# Mutating a minibinder against N-acetylmuramoyl-L-alanine amidase

The target, N-acetylmuramoyl-L-alanine amidase or possibly one domain of it: MSQKDICVYGSLPIYNVKSGKNRKIVGYLPRGAILKYEGGGYVIFRKIKGYTSLTDRLCPVNSNGWVAAVSKTTKKIPSKPNGAGTIKISQNEIIRVLPSSLKNGWVRCAVENDGWFWSFYIKTSDYIRVDKMAYDNIAKFTTL

The starting binder, 72 residues long: SNLSKREAREFAFGIFQKIDALVAEGKYTEAEIVAAARREEARQKRETGKVKTIEVEVDPKNLILRLKVILV

Predicted complex (target, then binder):
């Protein structure tokens, strides 16, 4: 079964073939596009079908218990246990949350920063799940 | 390729899910959480053949866990 993903970068080029100097762009995915990910870089979004090499810019909507969500707030989280520094989650950033971890209004959230993945708690009031958003998600994300 | 970056990401998130109960409750020591991550690393190496190393850091006071997954 194909995986449903959301595109986290705007104007993502999609090609007719996986690689090669003669490949042609068949379309672009906007940020917030919800697409079918078939594996190996192959995507289907409306009439656009083809390959992208930038698969790390596609976030599963639901996978391994994690669901994609949009942060409603900007937050700073400690980046190291013993040092100064923060990880910033920006308002409207796409994050992933783990609904099975829900306890007293808090859920576990995870983000990528500099090759590491960071997991911490956030309030359920601070995000909205992508699978709970209306069909105009693309318009909301294309302004970023 | 970014296929391997995507794959490492999905491994990391799967691992977080599997050890979440320990981290989410905050009742285990840092050593126990790291040990759980090491057991999951061994399992993933055995079952997939794709994982080379999982690096783990834990801040039990703030219930922060971070992972880096390096693939073969």
């Amino acid at each position: 079964m194909s995986q449903k993903d959301i595109c986290v970068y705007g104007s993502l080029p999609i090609y007719n073939v996986k690689s090669g100097k003669n490949r042609k762009i068949v379309g672009y995915l906007p940020r917030g596009a919800i697409l079918k990910y078939e594996g190996g870089g192959y995507v289907i979004f409306r009439k656009i079908k083809g390959y992208t090499s930038l698969t790390d810019r596609l976030c599963p909507v639901n996978s391994n218990g994690w669901v994609a969500a949009v942060s409603k707030t900007t937050k700073k989280i400690p980046s190291k246990p013993n040092g100064a520094g923060t990880i910033k989650i920006s308002q409207n950033e796409i994050i992933r949350v783990l609904p099975s971890s829900l306890k007293n209004g808090w859920v576990r959230c995870a983000v990528e920063n500099d090759g590491w993945f960071w997991s911490f708690y956030i309030k359920t009031s601070d995000y909205i799940r992508v699978d709970k958003m209306a069909y105009d998600n693309i318009a909301k994300f294309t302004t970023l | 390729s970014n296929l391997s970056k995507r794959e490492a990401r999905e491994f990391a998130f799967g691992i977080f899910q599997k050890i979440d109960a320990l981290v989410a409750e905050g009742k285990y020591t840092e050593a126990e959480i790291v040990a759980a991550a090491r057991r999951e690393e061994a399992r993933q190496k055995r079952e997939t053949g794709k994982v080379k190393t999982i690096e783990v850091e834990v801040d039990p006071k703030n219930l922060i866990l971070r992972l880096k997954v390096i693939l073969v």

The site is mostly made of strands. The binder's first helix runs from target T55 and D56 across W66, R96, A110 and F117 to R108. Its second strand pairs with the backbone of target F117 and S119, and its first strand reaches target W116 and P81.

All structures and binding outcomes here are computed, not measured, and may be mistaken. Each round mutates the best design so far, initially the starting binder.

## Round 1

Q: Binder R9, in the first helix, hydrogen-bonds to the backbone of target D56 and L58, touches F117 and lies near the similarly charged R96. Does R9->M improve the fit?

A: No, predicted binding is about unchanged, and the mutation is not kept. Methionine retains only the contact with target F117. Relief from charge repulsion may offset the lost hydrogen bonds.

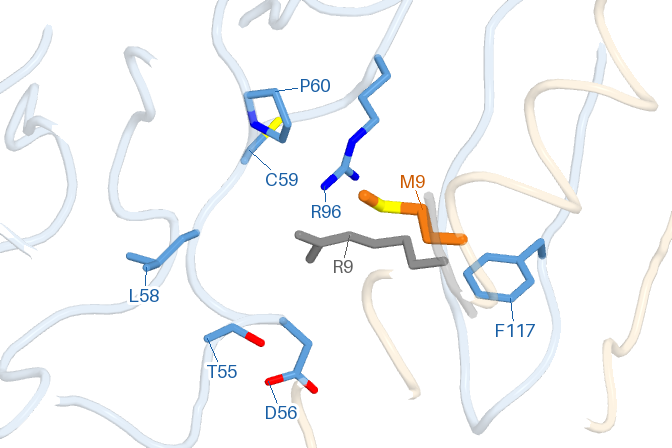
R9->M, with the old side chain gray, the new one orange, and target residues including D56, L58, R96 and F117 blue. Throughout, dashed lines are the polar contacts of just the one model drawn; some don't hold up in repeat predictions, and the text doesn't count them.

## Round 2

Q: Binder R66, in the second strand, rests against target W116 and W118. Is binding lost with R66->V?

A: Yes, predicted binding declines, so R66 stays. Valine touches both tryptophans, while binder E57 shifts from target W116 to P81. Arginine's length or positive charge may suit these aromatic rings better.

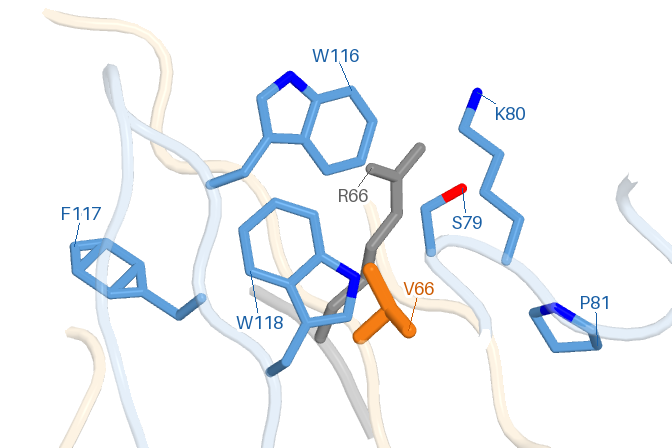
R66->V beside target P81, W116 and W118.

## Round 3

Q: Binder R6, in the first helix, forms a salt bridge with target D5, touches Y37 and T55, and hydrogen-bonds to the backbone of T55 and L58. Is binding stronger or weaker with R6->G?

A: Neither; it is predicted to be about equal, and R6 stays. Glycine makes no lasting target contact, which suggests that arginine's interactions bring little net benefit.

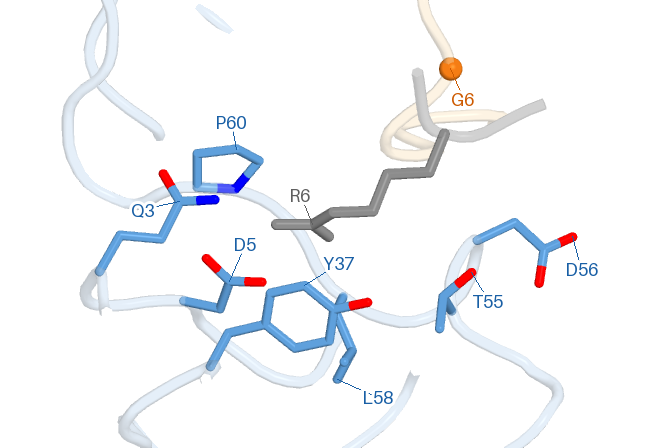
R6->G with target D5, Y37, T55 and L58.

## Round 4

Q: Binder L65, in the second strand, shares a backbone hydrogen bond with target S119. Does L65->R improve complementarity?

A: No, modelled binding worsens, and leucine remains. The backbone bond survives, but the arginine lies against target R108, where the two positive charges probably repel.

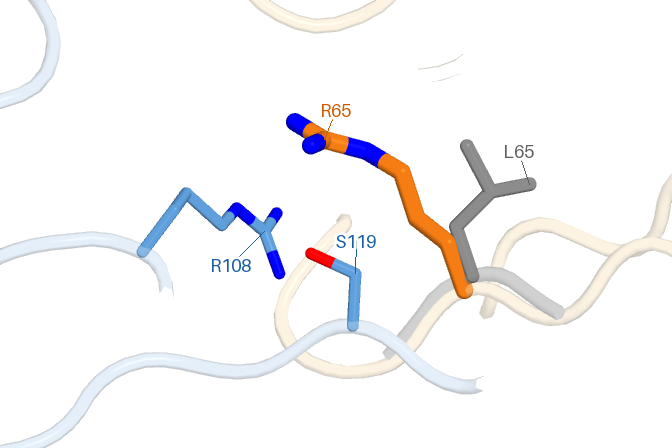
L65->R near target R108 and S119.

## Round 5

Q: Binder F13, in the first helix, sits among target W66, R96, A110 and F117, and its backbone hydrogen-bonds to W66. Does F13->I cost binding?

A: Yes, computed binding falls, so F13 stays. Isoleucine touches target W66 and R96 but loses A110, F117 and the hydrogen bond. It probably cannot fill the space that the ring occupies.

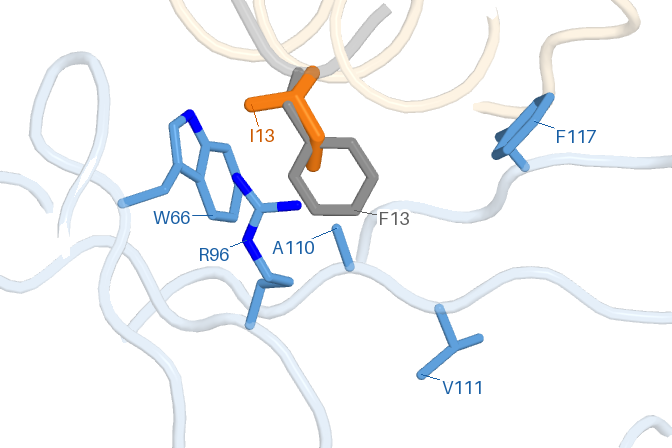
F13->I among target W66, R96, A110 and F117.

## Round 6

Q: R66->L replaces the binder arginine lying on target W116 and W118. Which word fits its binding: stronger or weaker?

A: Weaker, by prediction, and the mutation is dropped. Leucine reaches both tryptophans, while binder E57 loses target W116. Hydrophobic contact alone seems a poor substitute for a cation beside these rings.

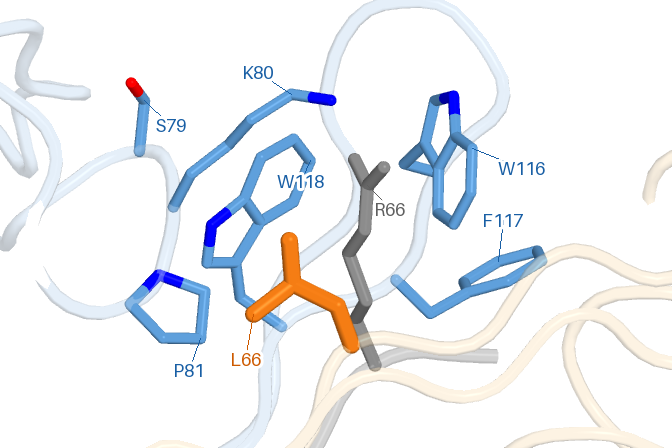
R66->L with target W116 and W118.

## Round 7

Q: Does R66->F, at the same binder position against target W116 and W118, make the surfaces match better?

A: No, predicted binding worsens, and arginine remains. Phenylalanine keeps both tryptophans and adds target S79, K80 and P81, but binder E55 and E57 lose target W116. The wider contact apparently fails to make up for removing arginine.

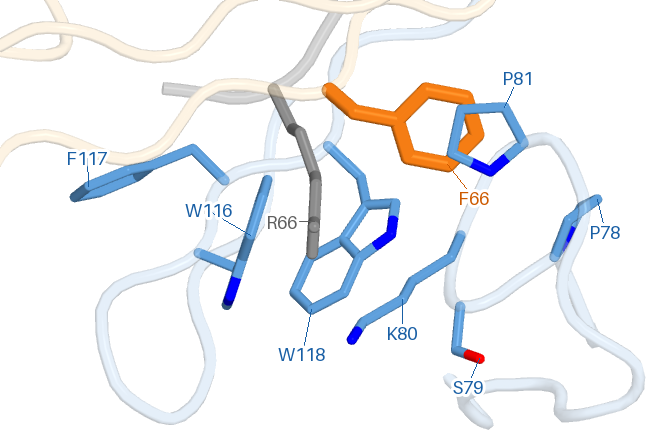
R66->F with target S79, K80, P81, W116 and W118.

## Round 8

Q: Binder L65 meets the target only through its backbone bond to S119. Is binding lost with L65->Q?

A: Yes, it is predicted to decline, so L65 stays. Glutamine keeps that bond, although binder R6 and R9 each lose a hydrogen bond to the target backbone. Glutamine is neutral, so repulsion cannot explain both this result and round 4; the position may disfavor polar side chains generally.

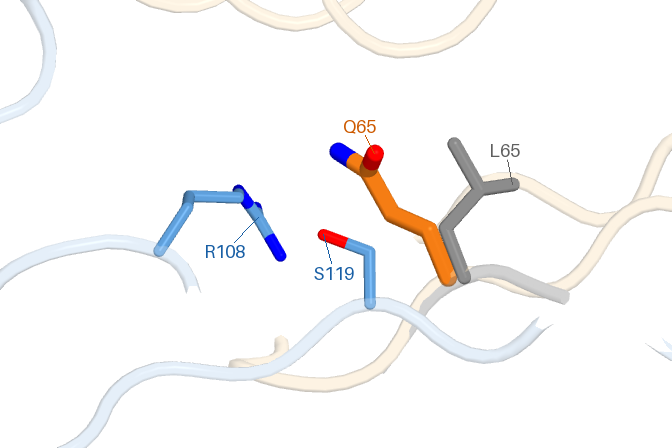
L65->Q beside target R108 and S119.

## Round 9

Q: F13->L replaces the binder ring that touches target W66, R96, A110 and F117. Is binding stronger or weaker?

A: Weaker in the prediction, and phenylalanine remains. Leucine holds target W66 and R96, including the backbone hydrogen bond to W66, but misses A110 and F117. That points to lost packing as the weakness it shares with isoleucine.

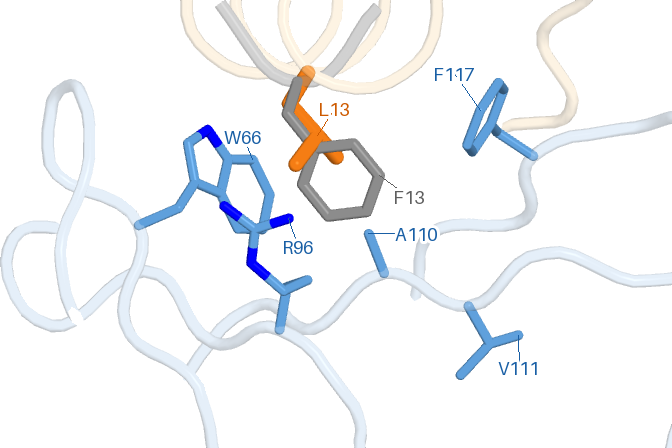
F13->L amid target W66, R96, A110 and F117.

## Round 10

Q: Binder E55, in the first strand, lies against target W116. Does E55->L improve complementarity at the interface?

A: Yes, predicted binding improves greatly, and this becomes the best design so far. Leucine also touches target W116, and a nonpolar side chain probably suits the ring better than a carboxylate does.

Elsewhere, binder Q17 gains contact with target W66, binder K68 reaches target G115, and binder D20 hydrogen-bonds to target S119 while leaving L98. Binder R6 loses its bonds to the target backbone. These shifts may also contribute.

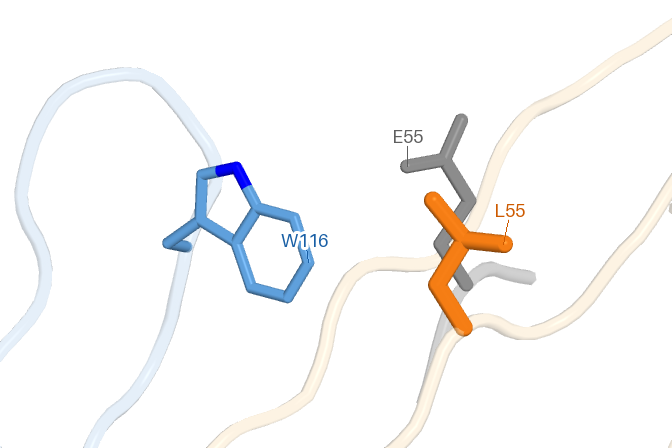
E55->L against target W116.

## Round 11

Q: With L55 in place, binder F13 still touches target W66, R96, A110 and F117. Does binding suffer with F13->V?

A: Yes, predicted binding drops sharply, so F13 stays. Valine keeps only target W66, through packing and the backbone hydrogen bond. As the smallest replacement tried here, it probably leaves the largest gap.

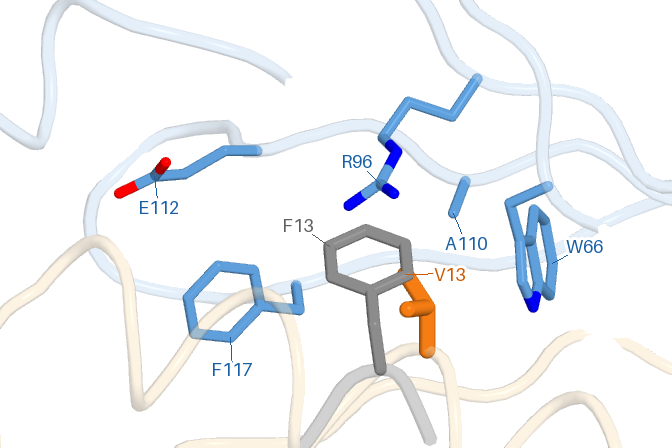
F13->V with target W66, R96, A110 and F117.

## Round 12

Q: Binder L63, in the second strand, touches target Y121, and its backbone hydrogen-bonds to target R108. Does L63->K make binding stronger or weaker?

A: Stronger, as modelled, and K63 joins L55 in the best design so far. Lysine keeps the same contacts, so these do not explain the gain.

The helix contacts also change. The backbones of binder K5 and R6 gain hydrogen bonds to target T55, and binder Q17 gains one to target S63 while leaving L98. Binder F16 loses target W66.

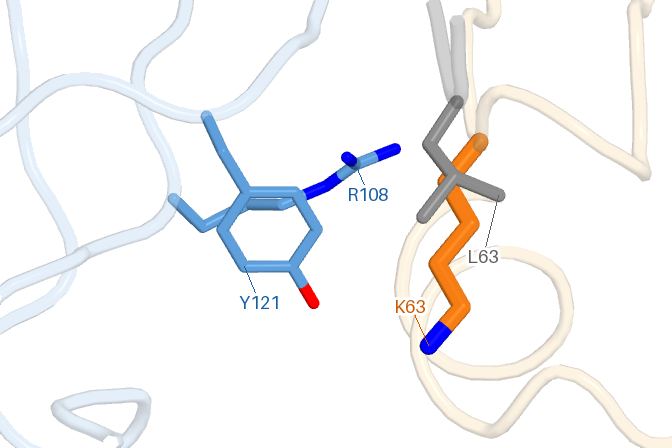
L63->K beside target R108 and Y121.

## Round 13

Q: Binder L65 still pairs with the backbone of target S119. Does L65->F improve the fit?

A: No, computed binding is about the same, and the mutation is not kept. The backbone bond persists, binder A24 gains target R108, and binder A12 loses target F117. The ring adds no target contact, but may be tolerated because it is nonpolar.

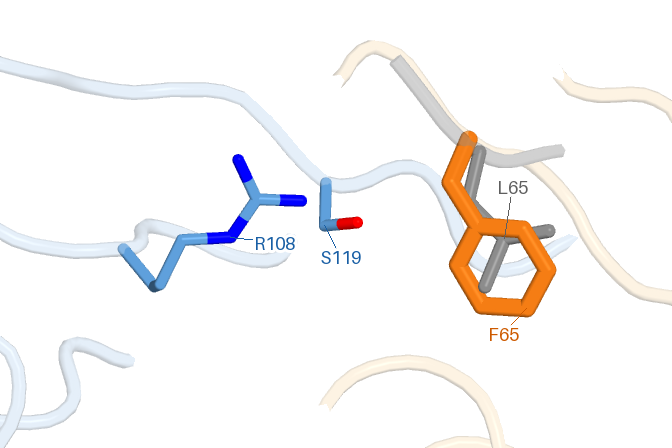
L65->F near target R108 and S119.

## Round 14

Q: L65->A shortens the binder residue paired with target S119. Is binding lost?

A: No, it is predicted to be preserved, though leucine stays. Alanine keeps the backbone bond, while binder A24 gains target R108 and binder F16 loses target W118. Size seems to matter less here than polarity, although the polar variants were tried on an earlier design.

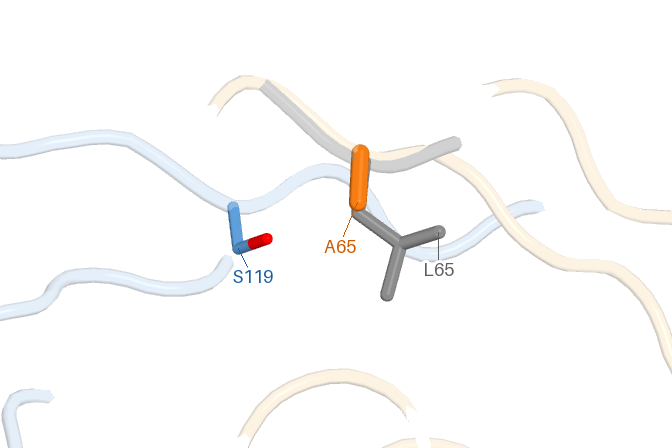
L65->A with target S119.

## Round 15

Q: Binder R6 now touches target Y37, T55 and P60, forms a salt bridge with D5, and bonds to T55 through its own backbone. With L55 and K63 in the binder, is R6->G stronger or weaker?

A: Neither; predicted binding is about equal, and R6 remains. Glycine keeps just the backbone bond, and binder K5 loses its own bond to target T55. The arginine side chain again looks dispensable.

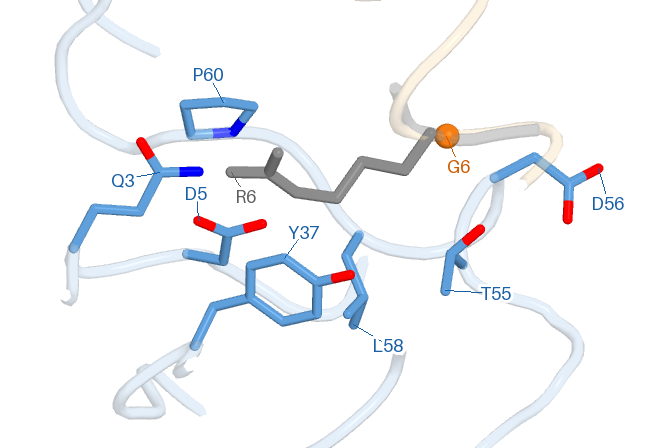
R6->G beside target D5, Y37, T55 and P60.

## Round 16

Q: R6->D reverses the charge of the binder residue that pairs with target D5 and touches Y37, T55 and P60. Does it improve complementarity?

A: No, predicted binding worsens, and R6 stays. Aspartate touches and hydrogen-bonds to target T55, while binder K5 loses its bond there. Since glycine is tolerated, the missing salt bridge is an unlikely cause. More plausibly, a negative charge is unwelcome near target D5 and D56.

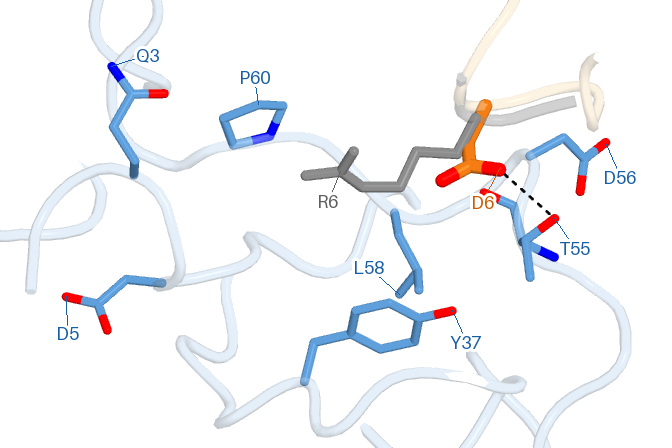
R6->D with target D5, T55 and D56.

## The final design

The overall best carries E55->L/L63->K and is predicted to bind far better than the starting binder, with a confidently modelled interface.

Its sequence: SNLSKREAREFAFGIFQKIDALVAEGKYTEAEIVAAARREEARQKRETGKVKTILVEVDPKNKILRLKVILV

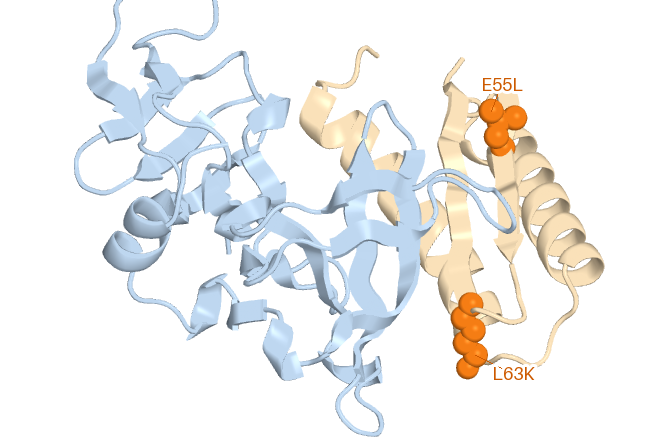
The final complex, with the target pale blue, the binder pale orange and the E55->L/L63->K side chains as orange spheres.

## What this target wants from a binder

On the binder's helix, the predictions favor phenylalanine at position 13, spanning target W66, R96, A110 and F117. Around it, binder F16 covers target A110 and F117 through S119, while binder E10 and D20 form salt bridges with target R96 and R108, respectively. These three neighbors are not mutated, so their importance is inferred from contacts alone.

On the binder's strands, the predictions favor leucine over glutamate at 55, against target W116, and arginine at 66, against target W116 and W118. They prefer lysine to leucine at 63, for unclear reasons. Binder positions 65 and 67 pair with the target backbone, and 65 accepts small or large nonpolar side chains. The arginines at binder positions 6 and 9 appear replaceable, by glycine and methionine respectively, despite their extensive contacts.

The predictions disfavor smaller aliphatic residues at binder position 13, hydrophobic replacements at 66, arginine or glutamine at 65, and aspartate at 6.